# Exploring a minibinder against a Sulfobacillus PspA-associated domain

The target is a PspA-associated domain-containing protein from Sulfobacillus, possibly a single domain of it.

Target sequence: MIVRILAEGQYDVDGATLDAIHRLDDEVMQAIMNNDAGRFHTLYGKLVALARTGRRIEPHEFAESDIILPAADTSLAEAKKLFSGTID

Starting minibinder: SPLSREELIERINELIEEFEDAALIVRESGLDSVDREAKIIKKKLDKYLENPEDFSVEELVEILQALEDFLKFFRRIFEKQ

This is the structural model for those sequences.
């Protein structure tokens, strides 16, 4: 499973790591909905760190991304826009 | 399956207008982390457009994959399901 982190690159993650990412994604969404910046920063940092444990994909490897994540330093304010489904 | 050099160039060229439109919207929306990716891609595209023949197949693949992922992300965020 190929994960791209915007402004960083691509990683090949296994199924166990992907499952952990999906569980963290639910908690990240809850932190966004609750406007909890501290919890958002902690949880999104963990999610990105899990993706980074994958094998770094090099440009010559011709890999399409299955999952695309905003940059690791995304703020809560930006995350609310990206994950609200009402960005105009 | 690997695309030929000519197919890569054709695919890149087909996405440029959509990318430019999307990048403008991202910048106007104040999405700084996404705009950073758009700026990285734009810098590569500017060099590509000056002389596509200077780019290796690997470099063309990198540009195309970044364009496709950026537009896929953009559509998910800005286009209704």
């Amino acid at each position: 499973m190929i994960v791209r982190i915007l402004a960083e690159g691509q990683y090949d993650v296994d199924g166990a790591t992907l499952d952990a990412i999906h569980r963290l994604d639910d908690e990240v969404m809850q932190a966004i909905m609750n406007n909890d910046a501290g919890r958002f920063h902690t949880l999104y940092g963990k999610l990105v760190a899990l993706a980074r444990t994958g094998r770094r994909i090099e440009p010559h490897e011709f890999a399409e991304s299955d999952i695309i994540l905003p940059a690791a330093d995304t703020s809560l304010a930006e995350a609310k826009k990206l994950f609200s489904g009402t960005i105009d | 399956s690997p695309l030929s050099r000519e197919e890569l160039i054709e695919r890149i060229n087909e996405l440029i207008e959509e990318f430019e439109d999307a990048a403008l919207i991202v910048r106007e929306s104040g999405l700084d982390s996404v705009d950073r990716e758009a700026k990285i891609i734009k810098k590569k595209l500017d060099k590509y457009l000056e002389n596509p023949e200077d780019f290796s197949v690997e470099e063309l693949v990198e540009i195309l994959q970044a364009l496709e992922d950026f537009l896929k992300f953009f559509r998910r965020i800005f286009e209704k399901q």

All structures here are predictions, and every effect on binding is computed from them rather than measured.

## L31I+D69L

What happens if binder Leu31, in a loop, becomes isoleucine and Asp69, in helix 3, becomes leucine? The pair is computed to be strongly unfavorable, with no reliable bound arrangement, so the starting design remains the current lead. There, Leu31 rests against target Glu78, Lys81 and Leu82, while Asp69 forms a salt bridge with target Arg4 and a hydrogen bond with target Ser65. Leucine can make neither bond, a plausible cost, though isoleucine's branching may also fit poorly.

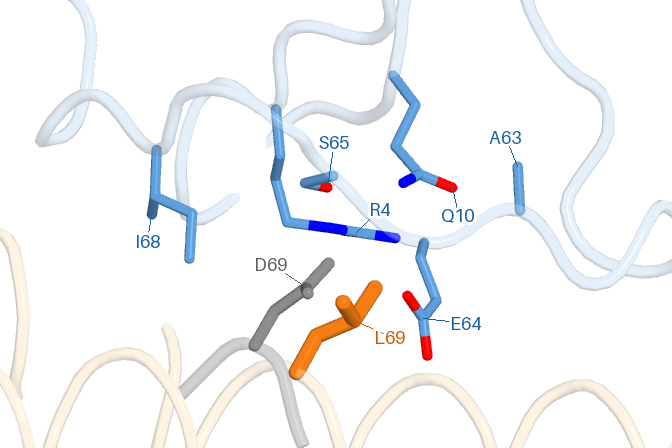
D69L near target Arg4, Ser65 and Ile68, with the old side chain gray, the new one orange and target residues blue. Throughout, dashed lines are the polar contacts of just the one model drawn; the text counts only contacts that most of the models share.

## L3F

Does phenylalanine help at binder position 3, in the opening loop? The modelled interaction is essentially unchanged, and the mutation is dropped. Leu3 has no consistent partner, whereas Phe3 and its neighbor Pro2 both reach target Phe62. Extra contact from a potentially mobile chain end evidently need not improve a design.

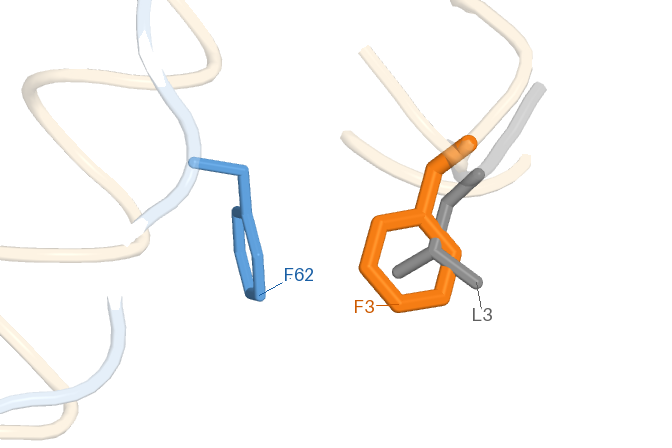
L3F beside target Phe62.

## S29W+D69Y

How do aromatic rings fare at binder position 29, in helix 1, and position 69? The modelled interaction gets weaker. Trp29 preserves serine's backbone hydrogen bond to target Lys81. Tyr69 hydrogen-bonds to target Arg4 and lies against target Leu6, but gives up the salt bridge and the bond to target Ser65. A neutral ring is probably a poor substitute for a carboxylate here, although tryptophan may share the blame.

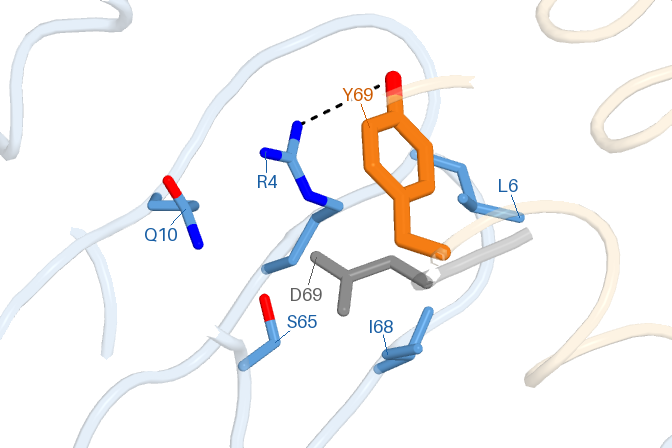
D69Y among target Arg4, Leu6 and Ser65.

## L31K+E62F+F73V

What if binder Leu31 becomes lysine while Glu62 and Phe73, both in helix 3, become phenylalanine and valine? The combination is computed to be highly unfavorable, and the binder finds no dependable placement. In the current lead, Glu62 touches target Pro59, and Phe73 covers the target's hydrophobic Leu6, Ile68, Pro70 and Leu82. Valine would likely leave that patch underfilled, and Lys31 would bring positive charge near target Lys81. These possible costs cannot be separated.

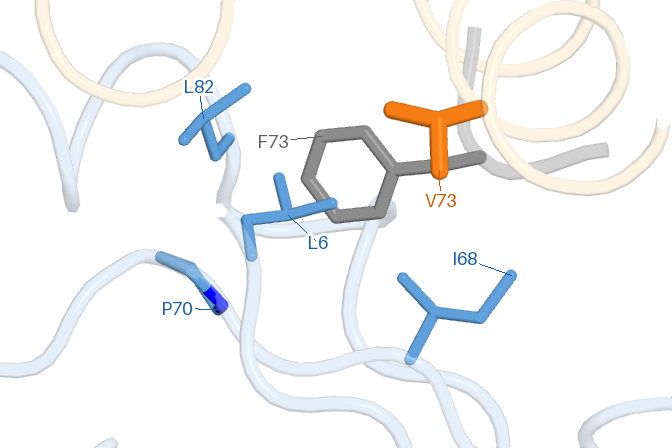
F73V with target Leu6, Ile68, Pro70 and Leu82.

## E37S+E58A+E62N

Can the binder exchange three glutamates, one in helix 2 and two in helix 3, for shorter neutral residues? The exchange is computed to be unfavorable. Ala58 and Asn62 still touch target His60 and Pro59, respectively. Ser37 stays against target Leu6 but loses glutamate's hydrogen bond to the backbone of target Ala7, and binder Val34 slips off Leu6. That makes position 37 the likeliest cause, perhaps because serine cannot reach far enough.

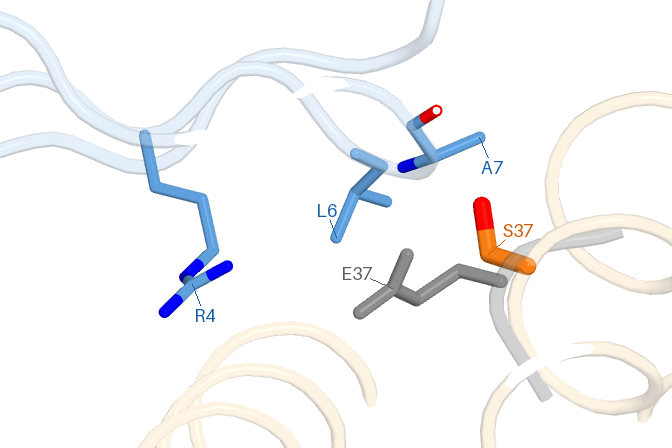
E37S near target Arg4, Leu6 and Ala7.

## F73Y

What does adding a hydroxyl to binder Phe73 do? The modelled interaction gets stronger, and this variant becomes the current lead. Tyr73 keeps target Leu6, Ile68 and Leu82 but leaves Pro70. Elsewhere, binder Glu37 gains a salt bridge to target Arg4 and Asp69 a hydrogen bond to the backbone of target Ser65, while Ser29 loses its bond to target Lys81. The hydroxyl shows no bond of its own to the target, so the benefit may come from a small shift in how the binder sits.

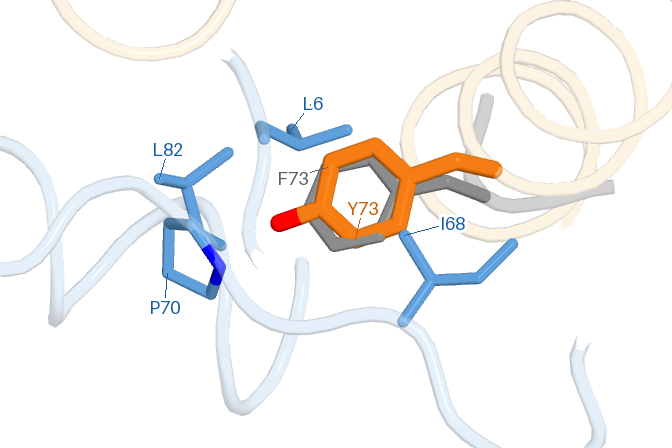
F73Y with target Leu6, Ile68, Pro70 and Leu82.

## R36M+E58R

Suppose binder Arg36, in helix 2, becomes methionine and Glu58 becomes arginine: what follows? The modelled interaction gets much weaker. Met36 touches target Ala7 but cannot replace arginine's salt bridge with target Asp73. Arg58 keeps target His60 and loses Pro59, and binder Glu37 parts from target Arg4. Losing two charge pairs could explain the drop, though the charge reversal at 58 may contribute.

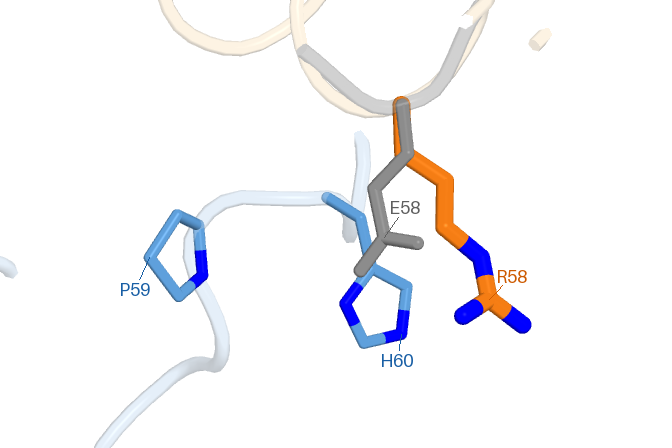
E58R beside target Pro59 and His60.

## L31Y+R36K+A66I

How does the binder take lysine at 36, together with tyrosine at 31 and isoleucine at 66 in helix 3? This variant is computed to be unfavorable. Lys36 preserves the salt bridge to target Asp73, and Ile66 presses on target Arg4, which alanine only grazes. However, Tyr31 loses leucine's contact with target Glu78, and the bridge from binder Glu37 to Arg4 disappears. Keeping the charge at 36 does not suffice in this company.

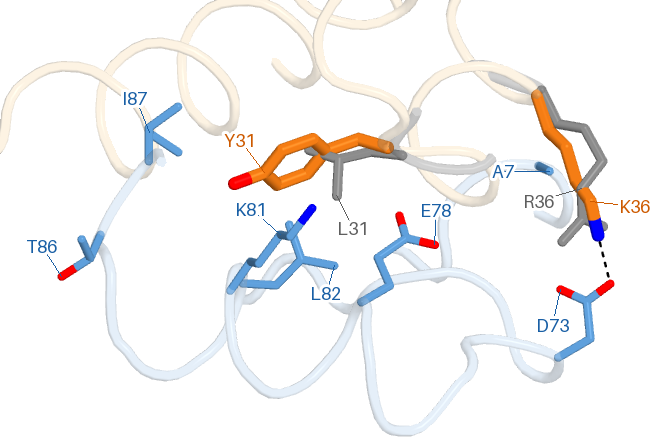
L31Y and R36K with target Ala7, Asp73, Glu78, Lys81 and Leu82.

## I25R+D32P+Q65S

What comes of arginine at binder position 25 in helix 1, proline at 32 in helix 2 and serine at 65 in helix 3? The set is computed to be favorable, and all three mutations enter the current lead. Asp32 makes a backbone hydrogen bond to target Glu78 but holds a like charge close to it. Pro32 simply rests against Glu78, which may relieve repulsion, and proline often suits the start of a helix.

Binder Ser65 trades glutamine's contacts with target Ala63 for a hydrogen bond to target Arg4, while position 25 stays clear of the target. Binder Ser29 regains target Lys81. Glu37 loses its bridge to Arg4, so that pairing appears dispensable. No single mutation can claim the gain.

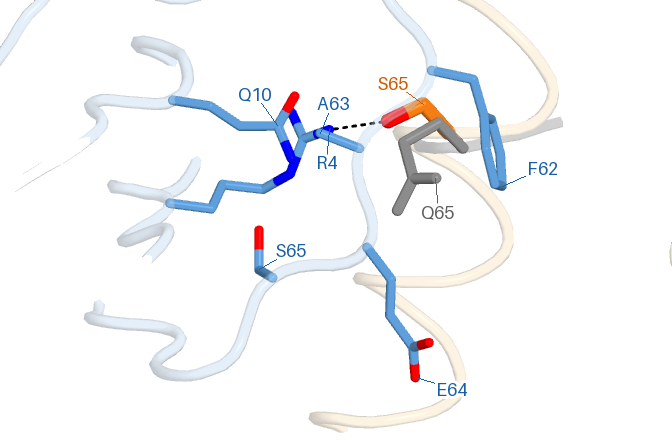
Q65S near target Arg4, Gln10 and Ala63.

## L31Y+P32A

What about tyrosine at binder position 31 with alanine at 32? The modelled interaction gets far weaker. Tyr31 retains target Lys81 and Leu82 but loses Glu78 and Ile87. Ala32 makes a backbone hydrogen bond to Glu78 in place of proline's packing, while binder Ser29 and Ser33 lose contacts with target Lys81 and Thr74. Both variants with Tyr31 fare poorly, suggesting that leucine fits better, though neither tests it alone.

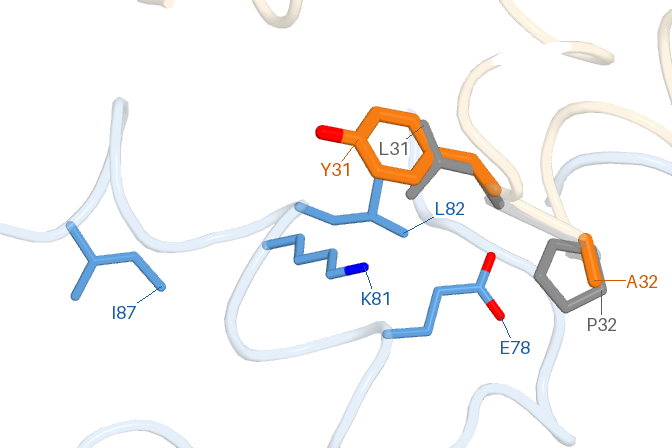
L31Y and P32A with target Glu78, Lys81, Leu82 and Ile87.

## Y73M

Can methionine stand in for binder Tyr73? The swap is computed to be unfavorable. Met73 touches the same target residues, Leu6 and Ile68, yet binder Ser33 loses packing against target Ala71 and Thr74, and Val61 leaves target His60. A rigid ring may position the whole binder in a way that a flexible chain does not.

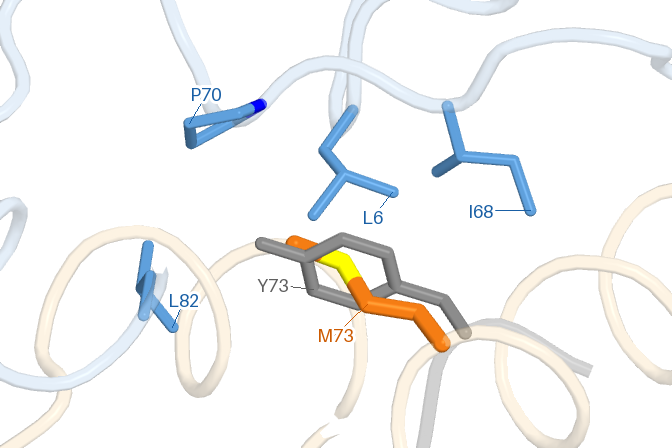
Y73M with target Leu6, Ile68, Pro70 and Leu82.

## V34I+E37K

How does the binder's helix 2 respond to isoleucine at 34 and lysine at 37? The pair is computed to be severely unfavorable, leaving no trustworthy model of the complex. In the current lead, Val34 nestles against target Leu6 and Leu82, and Glu37 hydrogen-bonds to the backbone of target Ala7. Lysine cannot accept a hydrogen bond as glutamate does and may repel target Arg4. Isoleucine could also crowd the site.

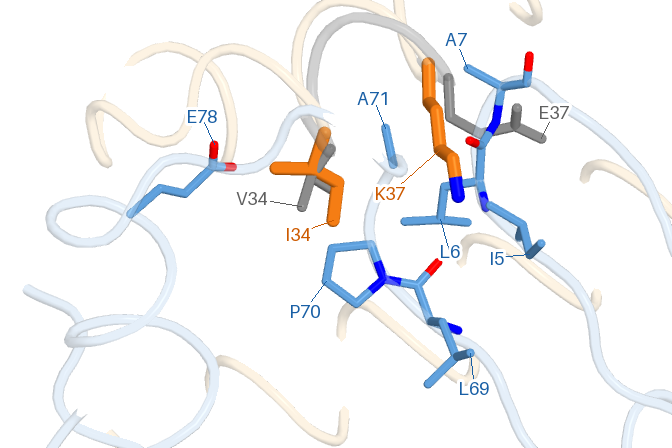
E37K and V34I, laid onto the earlier design's pose, near target Leu6, Ala7 and Glu78.

## S65A+Y73M+F78Y

What if Met73 comes with alanine at 65 and tyrosine at 78, all in the binder's helix 3? The modelled interaction gets weaker. Ala65 touches target Ala63 but lacks the hydroxyl that bonds to target Arg4. Met73 adds target Pro70 to its partners, while Tyr78 loses phenylalanine's contact with target Ile87. Binder Glu68 also ends up near the like-charged target Glu64. Since Y73M is unfavorable alone, the other mutations' effects remain uncertain.

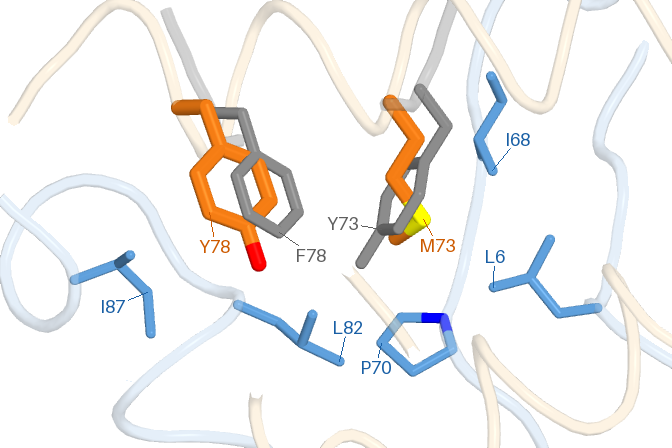
Y73M and F78Y with target Leu6, Ile68, Pro70 and Ile87.

## E68F+Q81Y

Do aromatic residues suit binder position 68, in helix 3, and the terminal position 81? The modelled interaction holds about level, and neither mutation is kept. Glu68 only skims target Phe62, whereas Phe68 lies against target Glu64. Tyr81 surrenders glutamine's hydrogen bond to the backbone of target Ile87 and just brushes Gly85. A gain and a loss may cancel, or both may be minor.

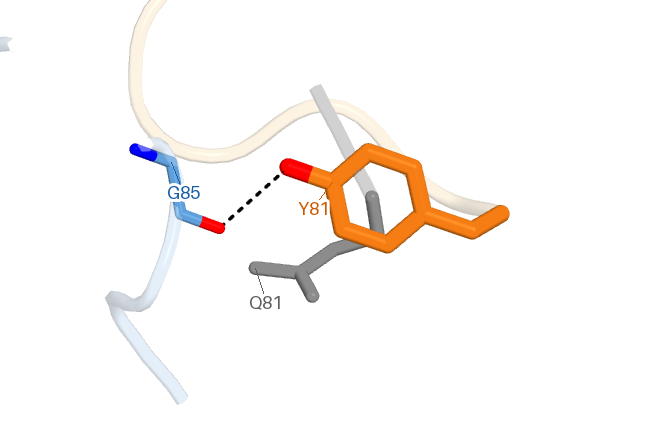
Q81Y near target Gly85, with the old binder laid onto the new pose.

## E62N

What does asparagine at binder position 62 do by itself? The mutation is computed to be roughly neutral and is not adopted. Both side chains touch target Pro59, so this contact seems not to need a charge. By inference, the earlier loss with E37S+E58A+E62N more likely comes from the other two mutations.

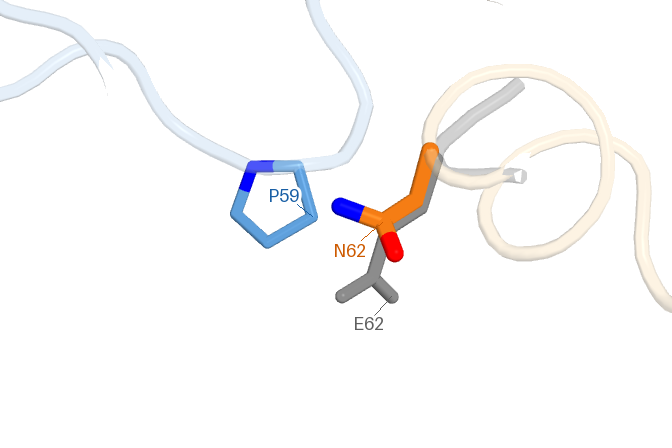
E62N beside target Pro59.

## S29N

Does it matter whether binder position 29 is serine or asparagine? The modelled interaction hardly changes, and serine stays. The backbone hydrogen bond to target Lys81 persists, as it does with tryptophan, consistent with a contact that depends little on the side chain.

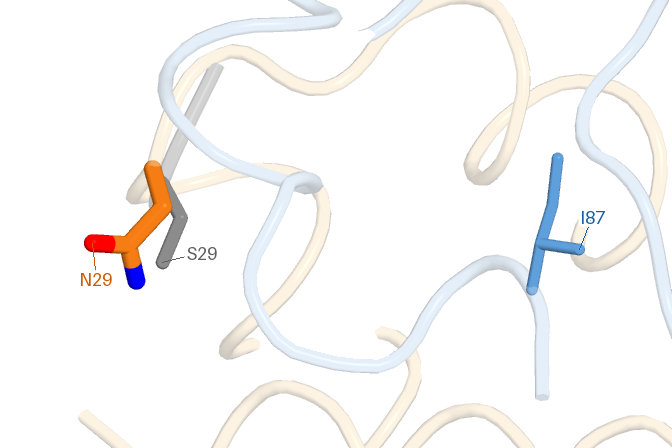
S29N near target Ile87.

## E53Q+E68I

What happens when binder Glu53, in a loop, becomes glutamine and Glu68 becomes isoleucine? The modelled interaction gets stronger, and both mutations join the current lead. Position 53 has no lasting target contact either way. Ile68 settles against target Phe62 and Glu64, and binder Ser65 gains a hydrogen bond to target Gln10. Replacing an acid near Glu64 with a hydrophobic group is the more direct explanation, although E53Q also removes negative charge facing an acidic target.

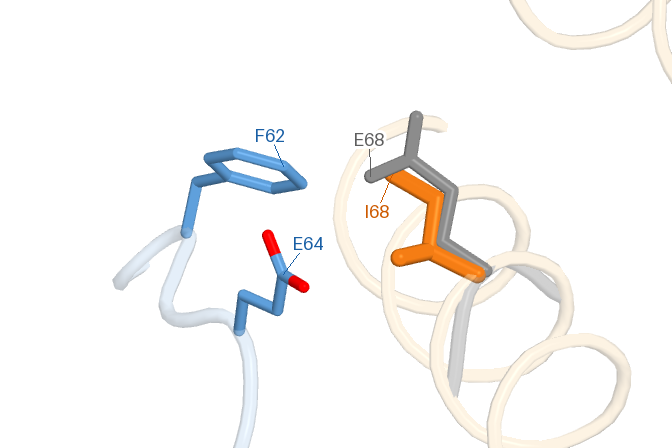
E68I with target Phe62 and Glu64.

## S65R+A66E+D69E

How do longer, charged side chains fare at binder positions 65, 66 and 69? Together they are computed to be unfavorable. Arg65 forms a salt bridge with target Glu64 but abandons serine's hydrogen bonds to target Arg4, Gln10 and Ala63. Glu66 finds no partner. Glu69 keeps target Arg4 and Ser65 but loses Gln10 and Ile68, and binder Ile68 comes off target Phe62 and Glu64. Short side chains probably let this helix sit closer.

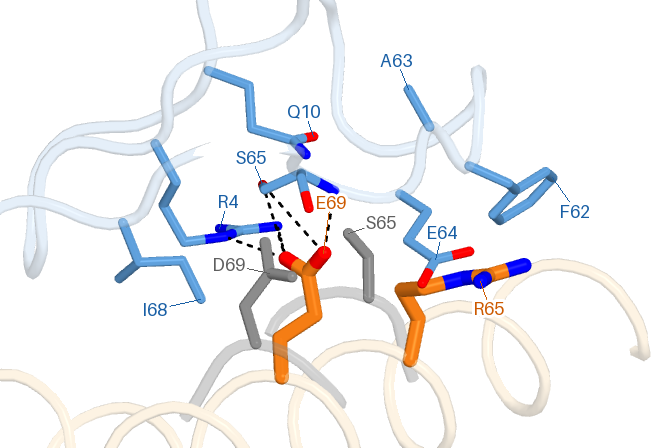
D69E and S65R among target Arg4, Gln10, Glu64 and Ser65.

## S29N+E62N+A66L

What do asparagines at binder positions 29 and 62 do alongside leucine at 66? The modelled interaction stays much the same, so the current lead stands. Asn29 keeps its bond to target Lys81 and adds contact with Ile87, Asn62 remains on target Pro59, and Leu66, like alanine, scarcely reaches target Arg4. Binder Ser65 loses its bond to target Gln10 without an evident net cost.

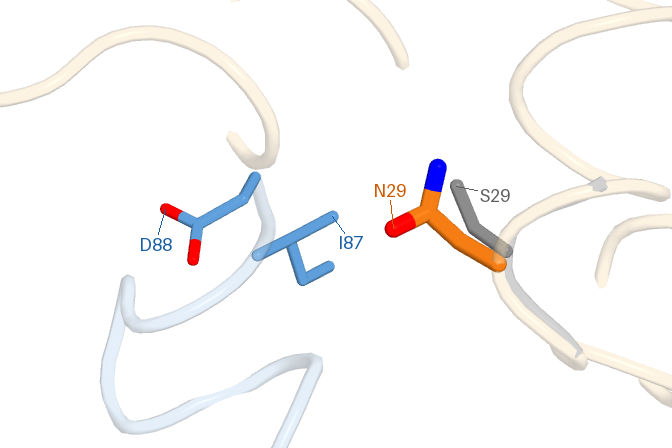
S29N near target Ile87 and Asp88.

## What this target wants

The best design carries I25R+D32P+E53Q+Q65S+E68I+F73Y and is predicted to bind far better than the start, with a confidently modelled interface.

Final sequence: SPLSREELIERINELIEEFEDAALRVRESGLPSVDREAKIIKKKLDKYLENPQDFSVEELVEILSALIDFLKYFRRIFEKQ

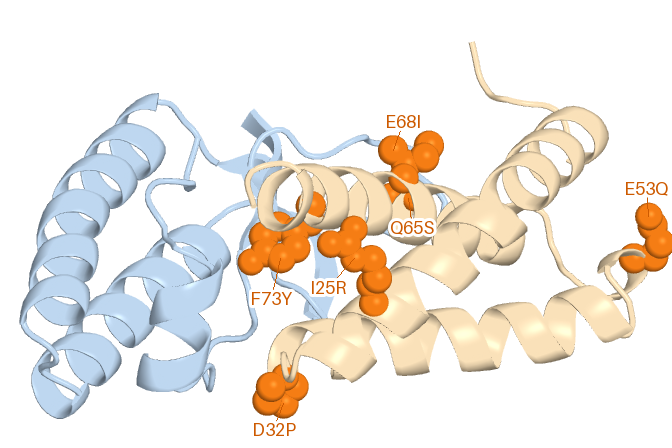
The final complex, with the target pale blue, the binder pale orange and side chains that differ from the start as orange spheres.

The predictions favor covering the target's Leu6, Ile68 and Leu82 with binder Leu31, Val34 and an aromatic ring at 73. Tyrosine there outperforms both phenylalanine and methionine, the clearest evidence from single mutations.

Around that patch, they favor short polar residues, binder Ser65 and Asp69, facing target Arg4 and Gln10. They also favor binder Glu37 at the backbone of target Ala7 and a positive residue at 36 opposite target Asp73. Beside target Glu78 and Glu64, the preferred designs replace acids with binder Pro32 and Ile68. These preferences are inferred from combined mutations and are less certain.

Binder positions 3, 29 and 62 tolerate the single substitutions tried but offer no predicted gain. The models argue against tyrosine or lysine at 31, losing the carboxylate at 37 or 69, and lengthening 65 and 69 together, even when doing so creates a new salt bridge.